A β-sheet poses a particular problem for a helical binder: its side chains form a shallow, uneven surface, and the binder must cover the greasy parts without stranding polar groups away from water. The site on this target, a DUF4145 domain-containing protein from Pseudomonas, was made largely of strands and neighbouring loops, with aromatic and aliphatic side chains set among polar ones.

Target sequence: MGTMKTSTKYILHASEGHELELPCGKCCSKTFHRVVCSACVESSREDQHNFHEWWVDNQIVQCQGCKTFSFRMASGDSEDRDYDDDGQLQPSVIESLYPPRMEGVGKLGLDVWWLPPSLKAIYDESLKALSGGLPVLAAIGMRALLEGVCKEKQAKGKNLHLQIEDLASRGILNPQNAKILHKVRGLGNEAAHELTAQKASQLALAMNILEHLLRDVYVNPRLYEQEFPTTPAP

Starting sequence of the 73-residue minibinder: NKKKKEVLKILRPQTAQVLKWGPKDPEQRKIMIFLIKELFKKMRKILANDNDDDDDDDDDDDDDDAADLDDDN

Computed backbone of the complex, before any changes:
């Protein structure tokens, strides 16, 4: 009878009205979100020697820029504390965003509709893989995206390496960025090997460079045509 | 009432995305669905306060929203 007592308590709307700075997929940046509904599940367990509390706050949040709703879970534990960047001991809060999203990627936003449809499909899937913590699939997708651009621009060369160099020589690709894209090519070739957190940051940089390429090749020319149409204004 | 139906028409696709991309654990999904229903209730109340017409539409919205959300998985 060394009784272990477990209790669960629901607290509705405790975090309603709180503002949070979160990545927003549609705004393609961190924006303030407001908690519009919440349910916190508080749990406790005690026995002869220990008392332990943990909680999960379930939230619907709304981006204050675009008004899009998303789901957020924040959880913590009374005995789980971590040092922050300044070396201060803080409660450890684990955050989950639904859909998952990664700061610093997805910068094309609605401009993805200027892409050829096959490239948009590859871009969207690669972004989902990267944001979802699937680095092998993200690297493969990024390589496929780069191959797709080379094909769409009729890049010359018997392999992707030479095709990247052809795009650079034609001014379609910035030569300094070509070096980074060769690393993207290499990551796709090595899709079966183990990746680390350092490679996650490399994948985010590679995706940013690919996004810049897509914007320069497909988006900016269309925006220029809108601002300076070839048909003379009356 | 027409404004209330227009807001709910916009709200439904966004909450469907929340349900689609939300957590997959069955207990967490129950809480998420509960919160989605709470959001619809809040929006109905806000619309009723801003525009005091068509109170008889309030009865139609609860079942449709719940049925759609429960069957997505």
């Amino acid at each position: 009878m060394g009784t272990m007592k477990t209790s669960t308590k629901y607290i509705l709307h405790a975090s309603e009205g709180h503002e949070l700075e979160l990545p927003c997929g549609k705004c393609c940046s961190k924006t303030f979100h407001r908690v519009v509904c919440s349910a916190c599940v508080e749990s406790s367990r005690e026995d002869q020697h220990n008392f332990h509390e943990w909680w999960v706050d379930n939230q619907i949040v709304q981006c204050q820029g675009c008004k899009t709703f998303s789901f957020r879970m924040a959880s913590g534990d009374s005995e789980d504390r971590d040092y922050d960047d300044d070396g201060q001991l803080q409660p450890s809060v684990i955050e989950s965003l639904y859909p998952p999203r990664m700061e610093g990627v997805g910068k094309l936003g609605l401009d993805v509709w200027w892409l050829p449809p096959s490239l948009k499909a590859i871009y969207d899937e690669s972004l989902k893989a990267l944001s979802g913590g699937l680095p092998v699939l993200a690297a493969i997708g990024m390589r496929a995206l780069l191959e797709g651009v080379c094909k769409e621009k009729q890049a010359k060369g018997k392999n992707l390496h030479l095709q990247i160099e052809d795009l650079a020589s034609r001014g379609i690709l910035n030569p300094q960025n070509a070096k980074i894209l060769h690393k993207v090519r290499g990551l796709g070739n090595e899709a079966a090997h183990e990746l680390t957190a350092q490679k996650a940051s490399q994948l985010a940089l590679a995706m940013n460079i690919l996004e810049h390429l897509l914007r320069d090749v497909y988006v900016n020319p269309r925006l220029y045509e809108q601002e300076f149409p070839t048909t003379p204004a009356p | 009432n027409k404004k209330k139906k227009e807001v709910l028409k916009i709200l439904r696709p966004q909450t469907a995305q929340v349900l689609k991309w939300g957590p997959k654990d069955p207990e967490q999904r129950k809480i998420m669905i509960f919160l989605i229903k709470e959001l619809f209730k809040k929006m109905r109340k806000i619309l009723a306060n801003d525009n005091d017409d068509d109170d008889d539409d309030d009865d139609d919205d609860d079942d449709d929203d719940a049925a759609d959300l429960d069957d997505d998985n």

All structures and effects described here were computed from predicted models of the interface, and none was measured.

The starting design met the target with two helices and the loop between them. The first helix lay along the target's F69 and S70 and reached P99, the loop touched the target's F71 and Y98, and the second helix crossed the strands bearing the target's C37 and I60. Each candidate was made from the best design so far and compared with it.

The first candidate, F34→H/L39→G, made the modelled interaction much weaker. The binder's F34 had rested on the target's L12, and its L39 on the target's C37 and F69. After the swaps, no reliable bound arrangement was predicted. Histidine is more polar than phenylalanine, while glycine has no side chain and tends to loosen a helix, so either could have been responsible. The starting design was kept.

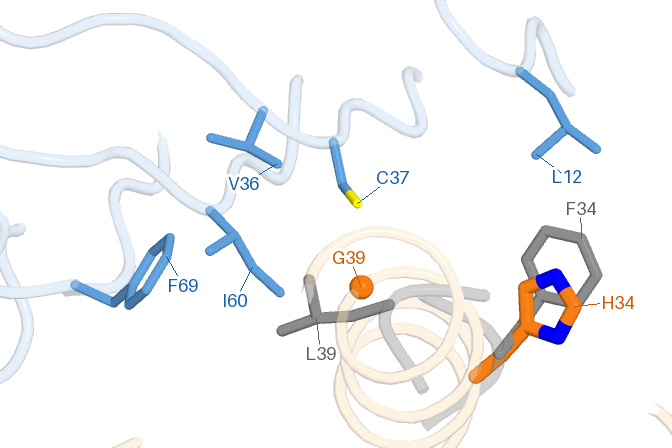
The swaps F34→H/L39→G near the target's L12, V36, C37, I60 and F69, with old side chains in gray, new ones in orange and target residues in blue. Only one of the repeated predictions is pictured each time, with dashes for its possible hydrogen bonds; only those that persist from model to model count as bonds in the text.

With K9→A/Q14→D, the modelled interaction got stronger. Position 9 of the first helix made no lasting contact with the target as either residue. Q14, in the same helix, had lain against the target's F69 and hydrogen-bonded to its backbone; aspartate preserved both contacts and also reached the target's T68. The binder's R12 now touched F69, while its L11 and V18 let go of it. A shorter polar side chain may have fitted this strand more snugly, although the swaps were not tested separately. Both were carried forward.

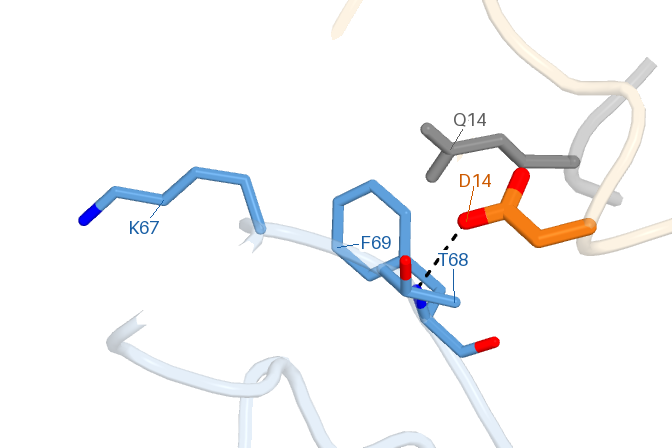
The swap Q14→D beside the target's K67, T68 and F69.

P23→V was expected to hurt badly and was discarded. The loop proline had nestled against the target's F71, M73 and Y98, whereas valine touched only Y98. The binder shifted, and its D14 lost both the target's T68 and the hydrogen bond to F69. Proline restrains the backbone and offers a compact ring to aromatic neighbours, so it probably helped to position the binder as a whole.

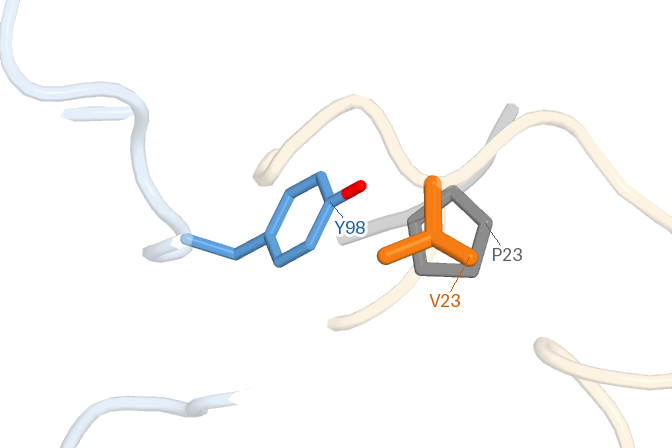
The swap P23→V near the target's Y98, with the old binder laid onto the new pose.

V18→I strengthened the modelled interaction. At this position in the first helix, both residues lay against the target's S70 and F71, and the extra carbon of isoleucine plausibly filled the space more completely. The binder's L11 replaced R12 against the target's F69, and its K42 traded a backbone hydrogen bond to the target's V36 for packing against that residue. With I18 added, this became the best design so far.

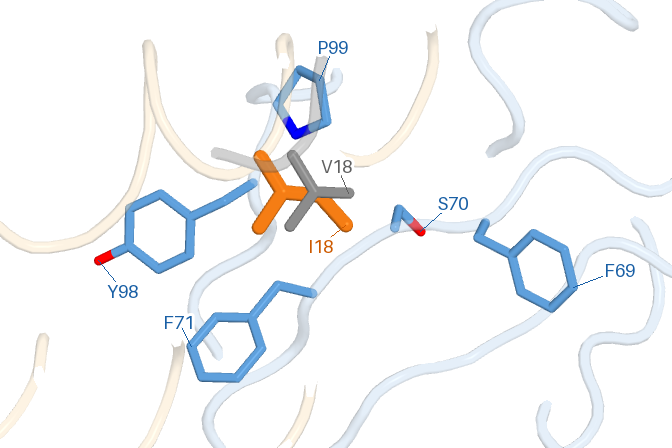
The swap V18→I among the target's F69, S70, F71, Y98 and P99.

The next candidate carried M32→F, and its predicted binding was far weaker. Methionine in the second helix had touched the target's F71, and phenylalanine reached N58 and M73 as well. Yet the binder's D14 lost its hold on the target's T68 and F69, hydrogen bond included. A rigid ring in place of a flexible chain may have propped the binder away from that strand. M32 stayed.

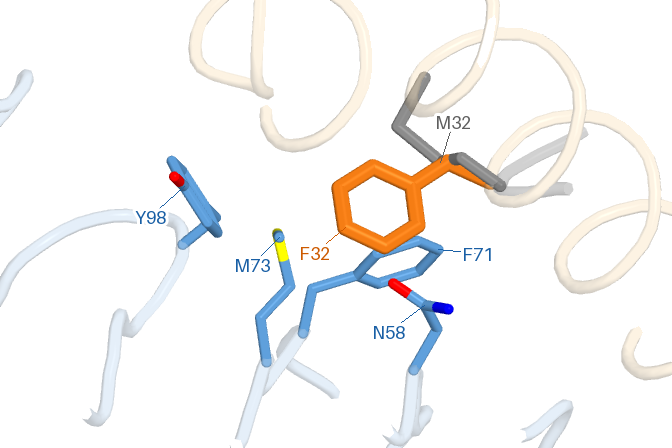
The swap M32→F among the target's N58, F71, M73 and Y98.

T15→V/I36→L left the modelled interaction essentially unchanged. Position 15 in the first helix had no persistent target partner before or after. In the second helix, I36 had only grazed the target's I60, and leucine settled against it. That closer contact brought no evident benefit in this pairing, and neither swap was retained.

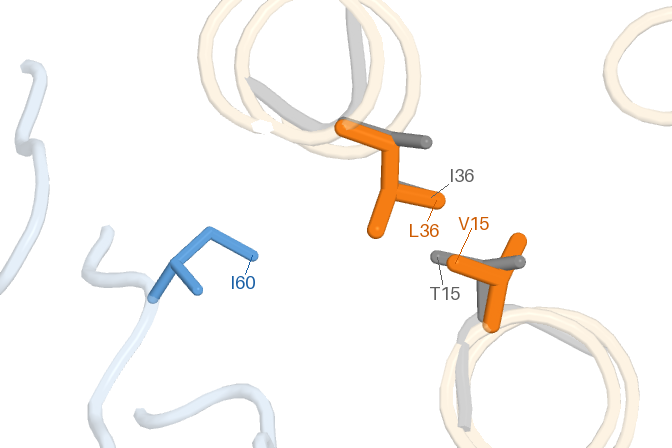
The swaps T15→V/I36→L, with the target's I60.

A large loss in predicted binding followed W21→V/L39→W. The tryptophan in the first helix had covered the target's P99 and P100, but valine reached only P99. At binder position 39, leucine had lain on the target's I60 and F69; tryptophan kept F69 and touched V36 and C37 instead of I60, while the binder's K42 lost V36. The loss of an aromatic face against the prolines, crowding at position 39, or both could explain the result. The candidate was dropped.

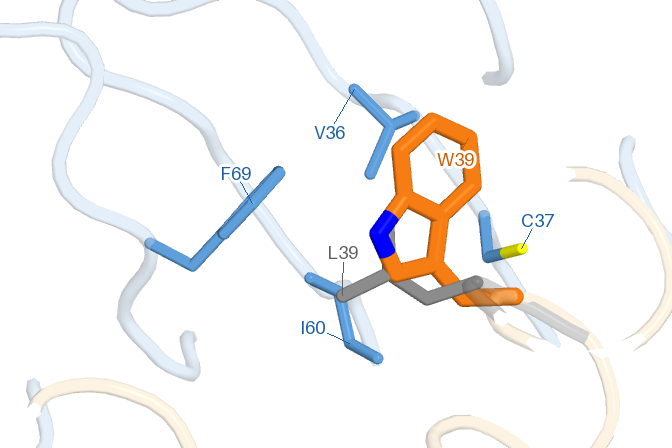
The swap L39→W among the target's V36, C37, I60 and F69.

Q28→E/L39→P weakened the modelled interaction and was also set aside. Glutamate, early in the second helix, touched the target's M73 just as glutamine had. Proline at position 39 exchanged the target's I60 and F69 for V36 and C37, and the binder's F34 and L35 lost the target's L12 and Q59, respectively. Proline cannot donate a backbone hydrogen bond, so a distorted helix was a plausible cause, though the added charge could also have contributed.

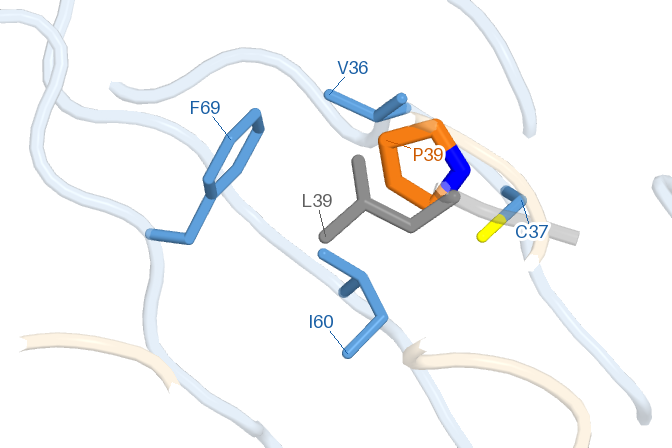
The swap L39→P among the target's V36, C37, I60 and F69.

Q28→D alone made no appreciable difference to predicted binding. Aspartate still touched the target's M73, although the binder's L35 slipped off the target's Q59. This tolerance of an acidic residue suggested, without proving it, that proline had been the greater problem in the preceding candidate. Q28 was kept.

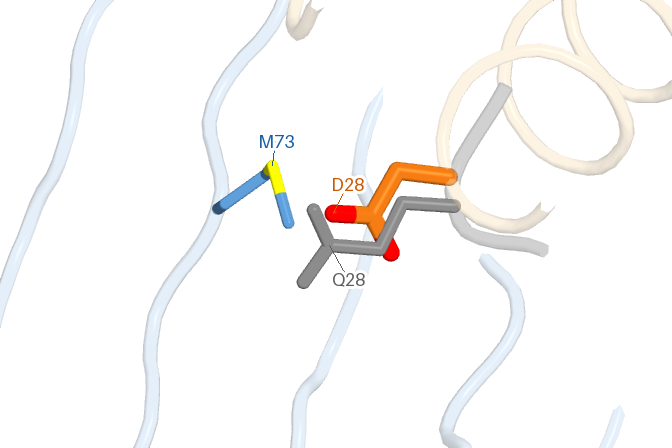
The swap Q28→D beside the target's M73.

For P23→I/I31→V, the modelled interaction got much weaker. Isoleucine in the loop held on to the target's F71 but lost M73 and Y98, while position 31 in the second helix touched the target's N58 both before and after. The contacts pointed to the loop, in keeping with the effect of valine there, but a cost from shortening I31 could not be excluded. Neither swap was adopted.

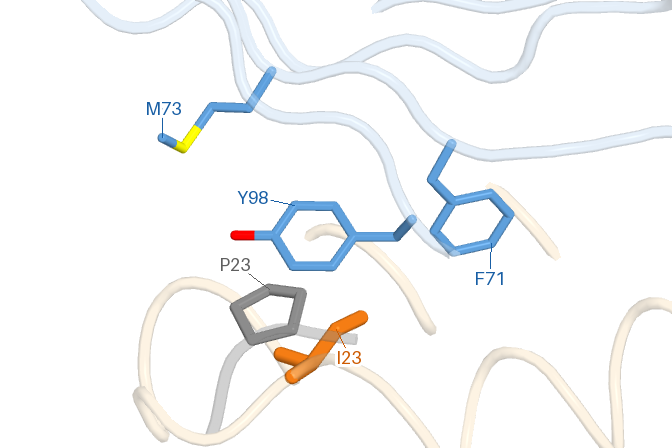
The swap P23→I near the target's F71, M73 and Y98.

I18→T was expected to hurt severely. Threonine remained against the target's F71 but no longer touched S70. It is branched like isoleucine, but smaller and more polar, and its hydroxyl may have paid for leaving water without finding a partner. Isoleucine kept its place.

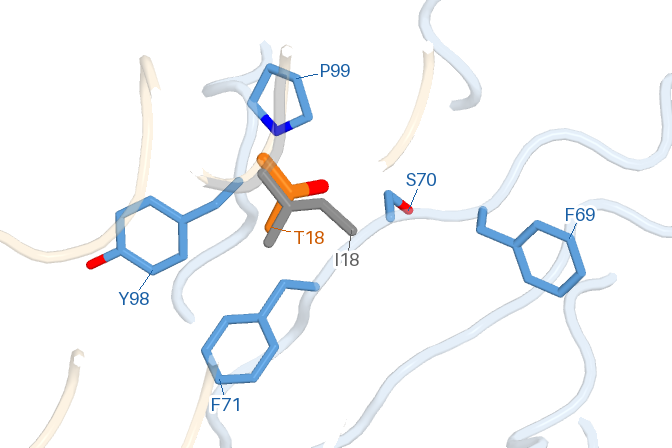
The swap I18→T among the target's F69, S70, F71, Y98 and P99.

Predicted binding fell sharply with P23→M/E38→Q. Methionine made no sustained contact where proline had met the target's F71, M73 and Y98. Glutamine in the second helix touched the target's C37, as glutamate had. New contacts appeared, including the binder's W21 on the target's Y98 and a hydrogen bond from its E27 to the target's Y10, but they evidently did not compensate. Loss of the proline was again the likelier cause, and the pair was rejected.

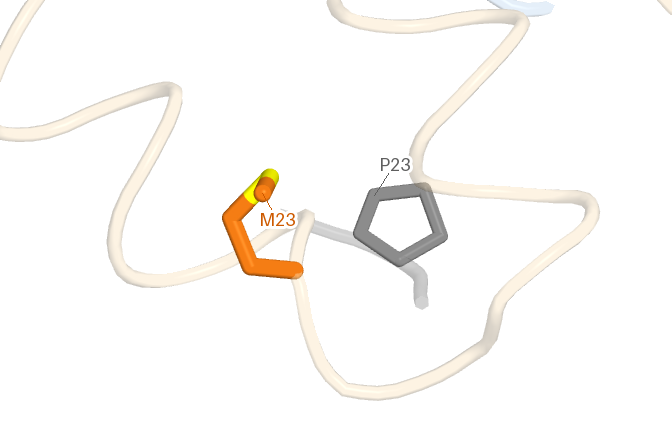
The swap P23→M, with the old binder laid onto the new pose and no target residue close enough to be drawn.

D56→P had little effect on the modelled interaction. This position lay in the binder's acidic tail, where neither residue engaged the target consistently, so there was presumably little to gain or lose. The swap was not kept.

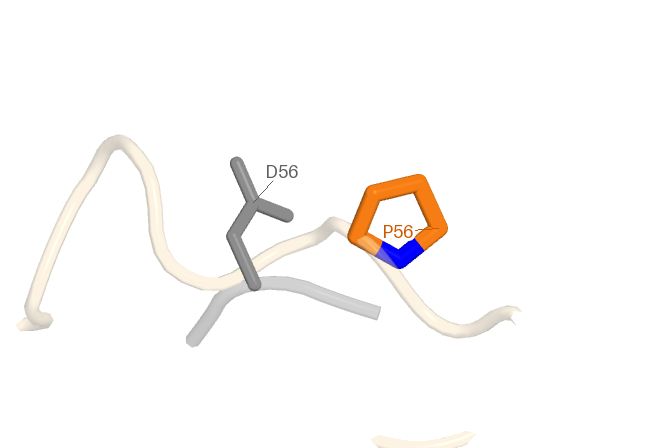
The swap D56→P, with the old binder laid onto the new pose and no target residue near enough to show.

The candidate with L11→Y/I18→V gave a weaker modelled interaction. Leucine in the first helix had rested on the target's F69; tyrosine found no stable partner, and the binder's R12 took up that contact. Valine still touched the target's S70 and F71, but it undid a swap that had been predicted to help on its own. The tyrosine's share of the loss was therefore unclear, and both L11 and I18 remained.

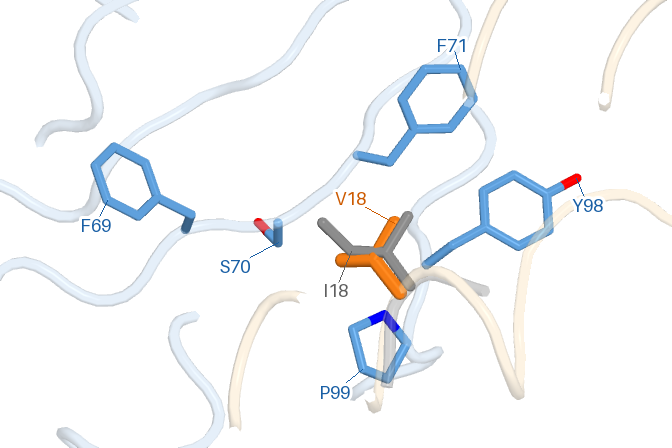
The swap I18→V among the target's F69, S70, F71, Y98 and P99.

D14→L/I31→E was predicted to hurt greatly, and it left the binder without a dependable pose. D14 had lain on the target's T68 and F69 and hydrogen-bonded to the F69 backbone, while I31 had packed against the target's N58. A leucine side chain cannot form hydrogen bonds, and glutamate brought a charge to a previously nonpolar contact. Either mismatch might have been enough, and the candidate was abandoned.

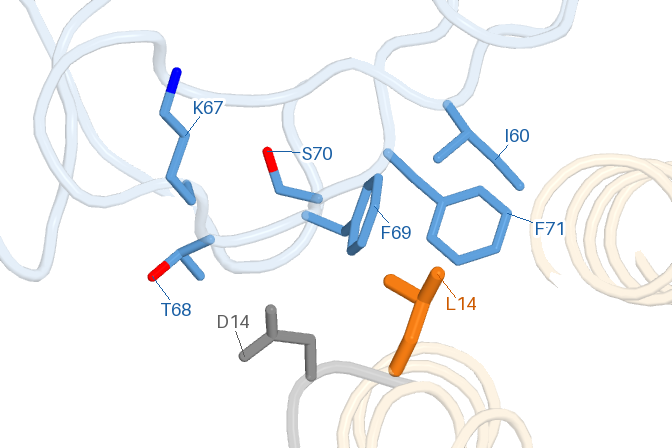
The swap D14→L near the target's I60, K67, T68, F69, S70 and F71.

With D70→V, predicted binding stayed about the same. Near the end of the binder's tail, neither aspartate nor valine held a contact with the target, so the added nonpolar surface apparently went unused. The swap was not carried forward.

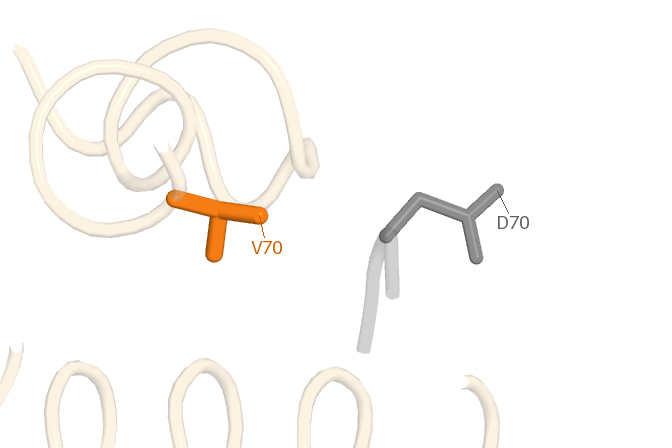
The swap D70→V, with the old binder laid onto the new pose and no target residue within drawing range.

The best design overall carried K9→A/Q14→D/V18→I. Its interface was predicted with confidence, and its modelled interaction was much stronger than that of the starting design.

Final sequence: NKKKKEVLAILRPDTAQILKWGPKDPEQRKIMIFLIKELFKKMRKILANDNDDDDDDDDDDDDDDAADLDDDN

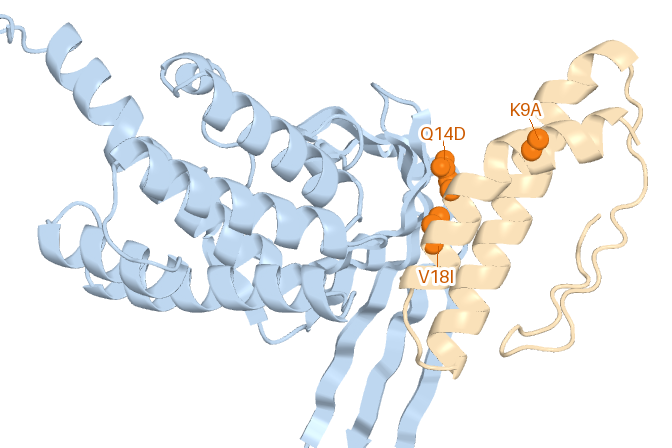
The whole final complex, with the target in pale blue, the binder in pale orange and the side chains that differ from the start as orange spheres.

The predictions favored a binder that covered the target's F69 and F71 with closely fitting nonpolar side chains and hydrogen-bonded to the F69 backbone. The clearest preferences were isoleucine over valine or threonine at binder position 18, proline at 23 against the target's F71, M73 and Y98, and flexible methionine over phenylalanine at 32. Paired swaps gave less certain support for aspartate at 14, tryptophan at 21 over the target's prolines, leucine at 11 and 39, and nonpolar residues at 31 and 34. The binder's L35, spread across the target's strands, and K42, salt-bridged to the target's E16, also belonged to the interface but were never varied.

The models argued against replacing the loop proline, placing a polar group at 18, adding rigid bulk at 32, and probably against glycine, proline or tryptophan at 39. Position 28 tolerated aspartate, and the two tail swaps mattered little. Throughout, touching more target residues was no guarantee of stronger predicted binding; the favored side chains filled their own space while leaving the rest of the binder seated.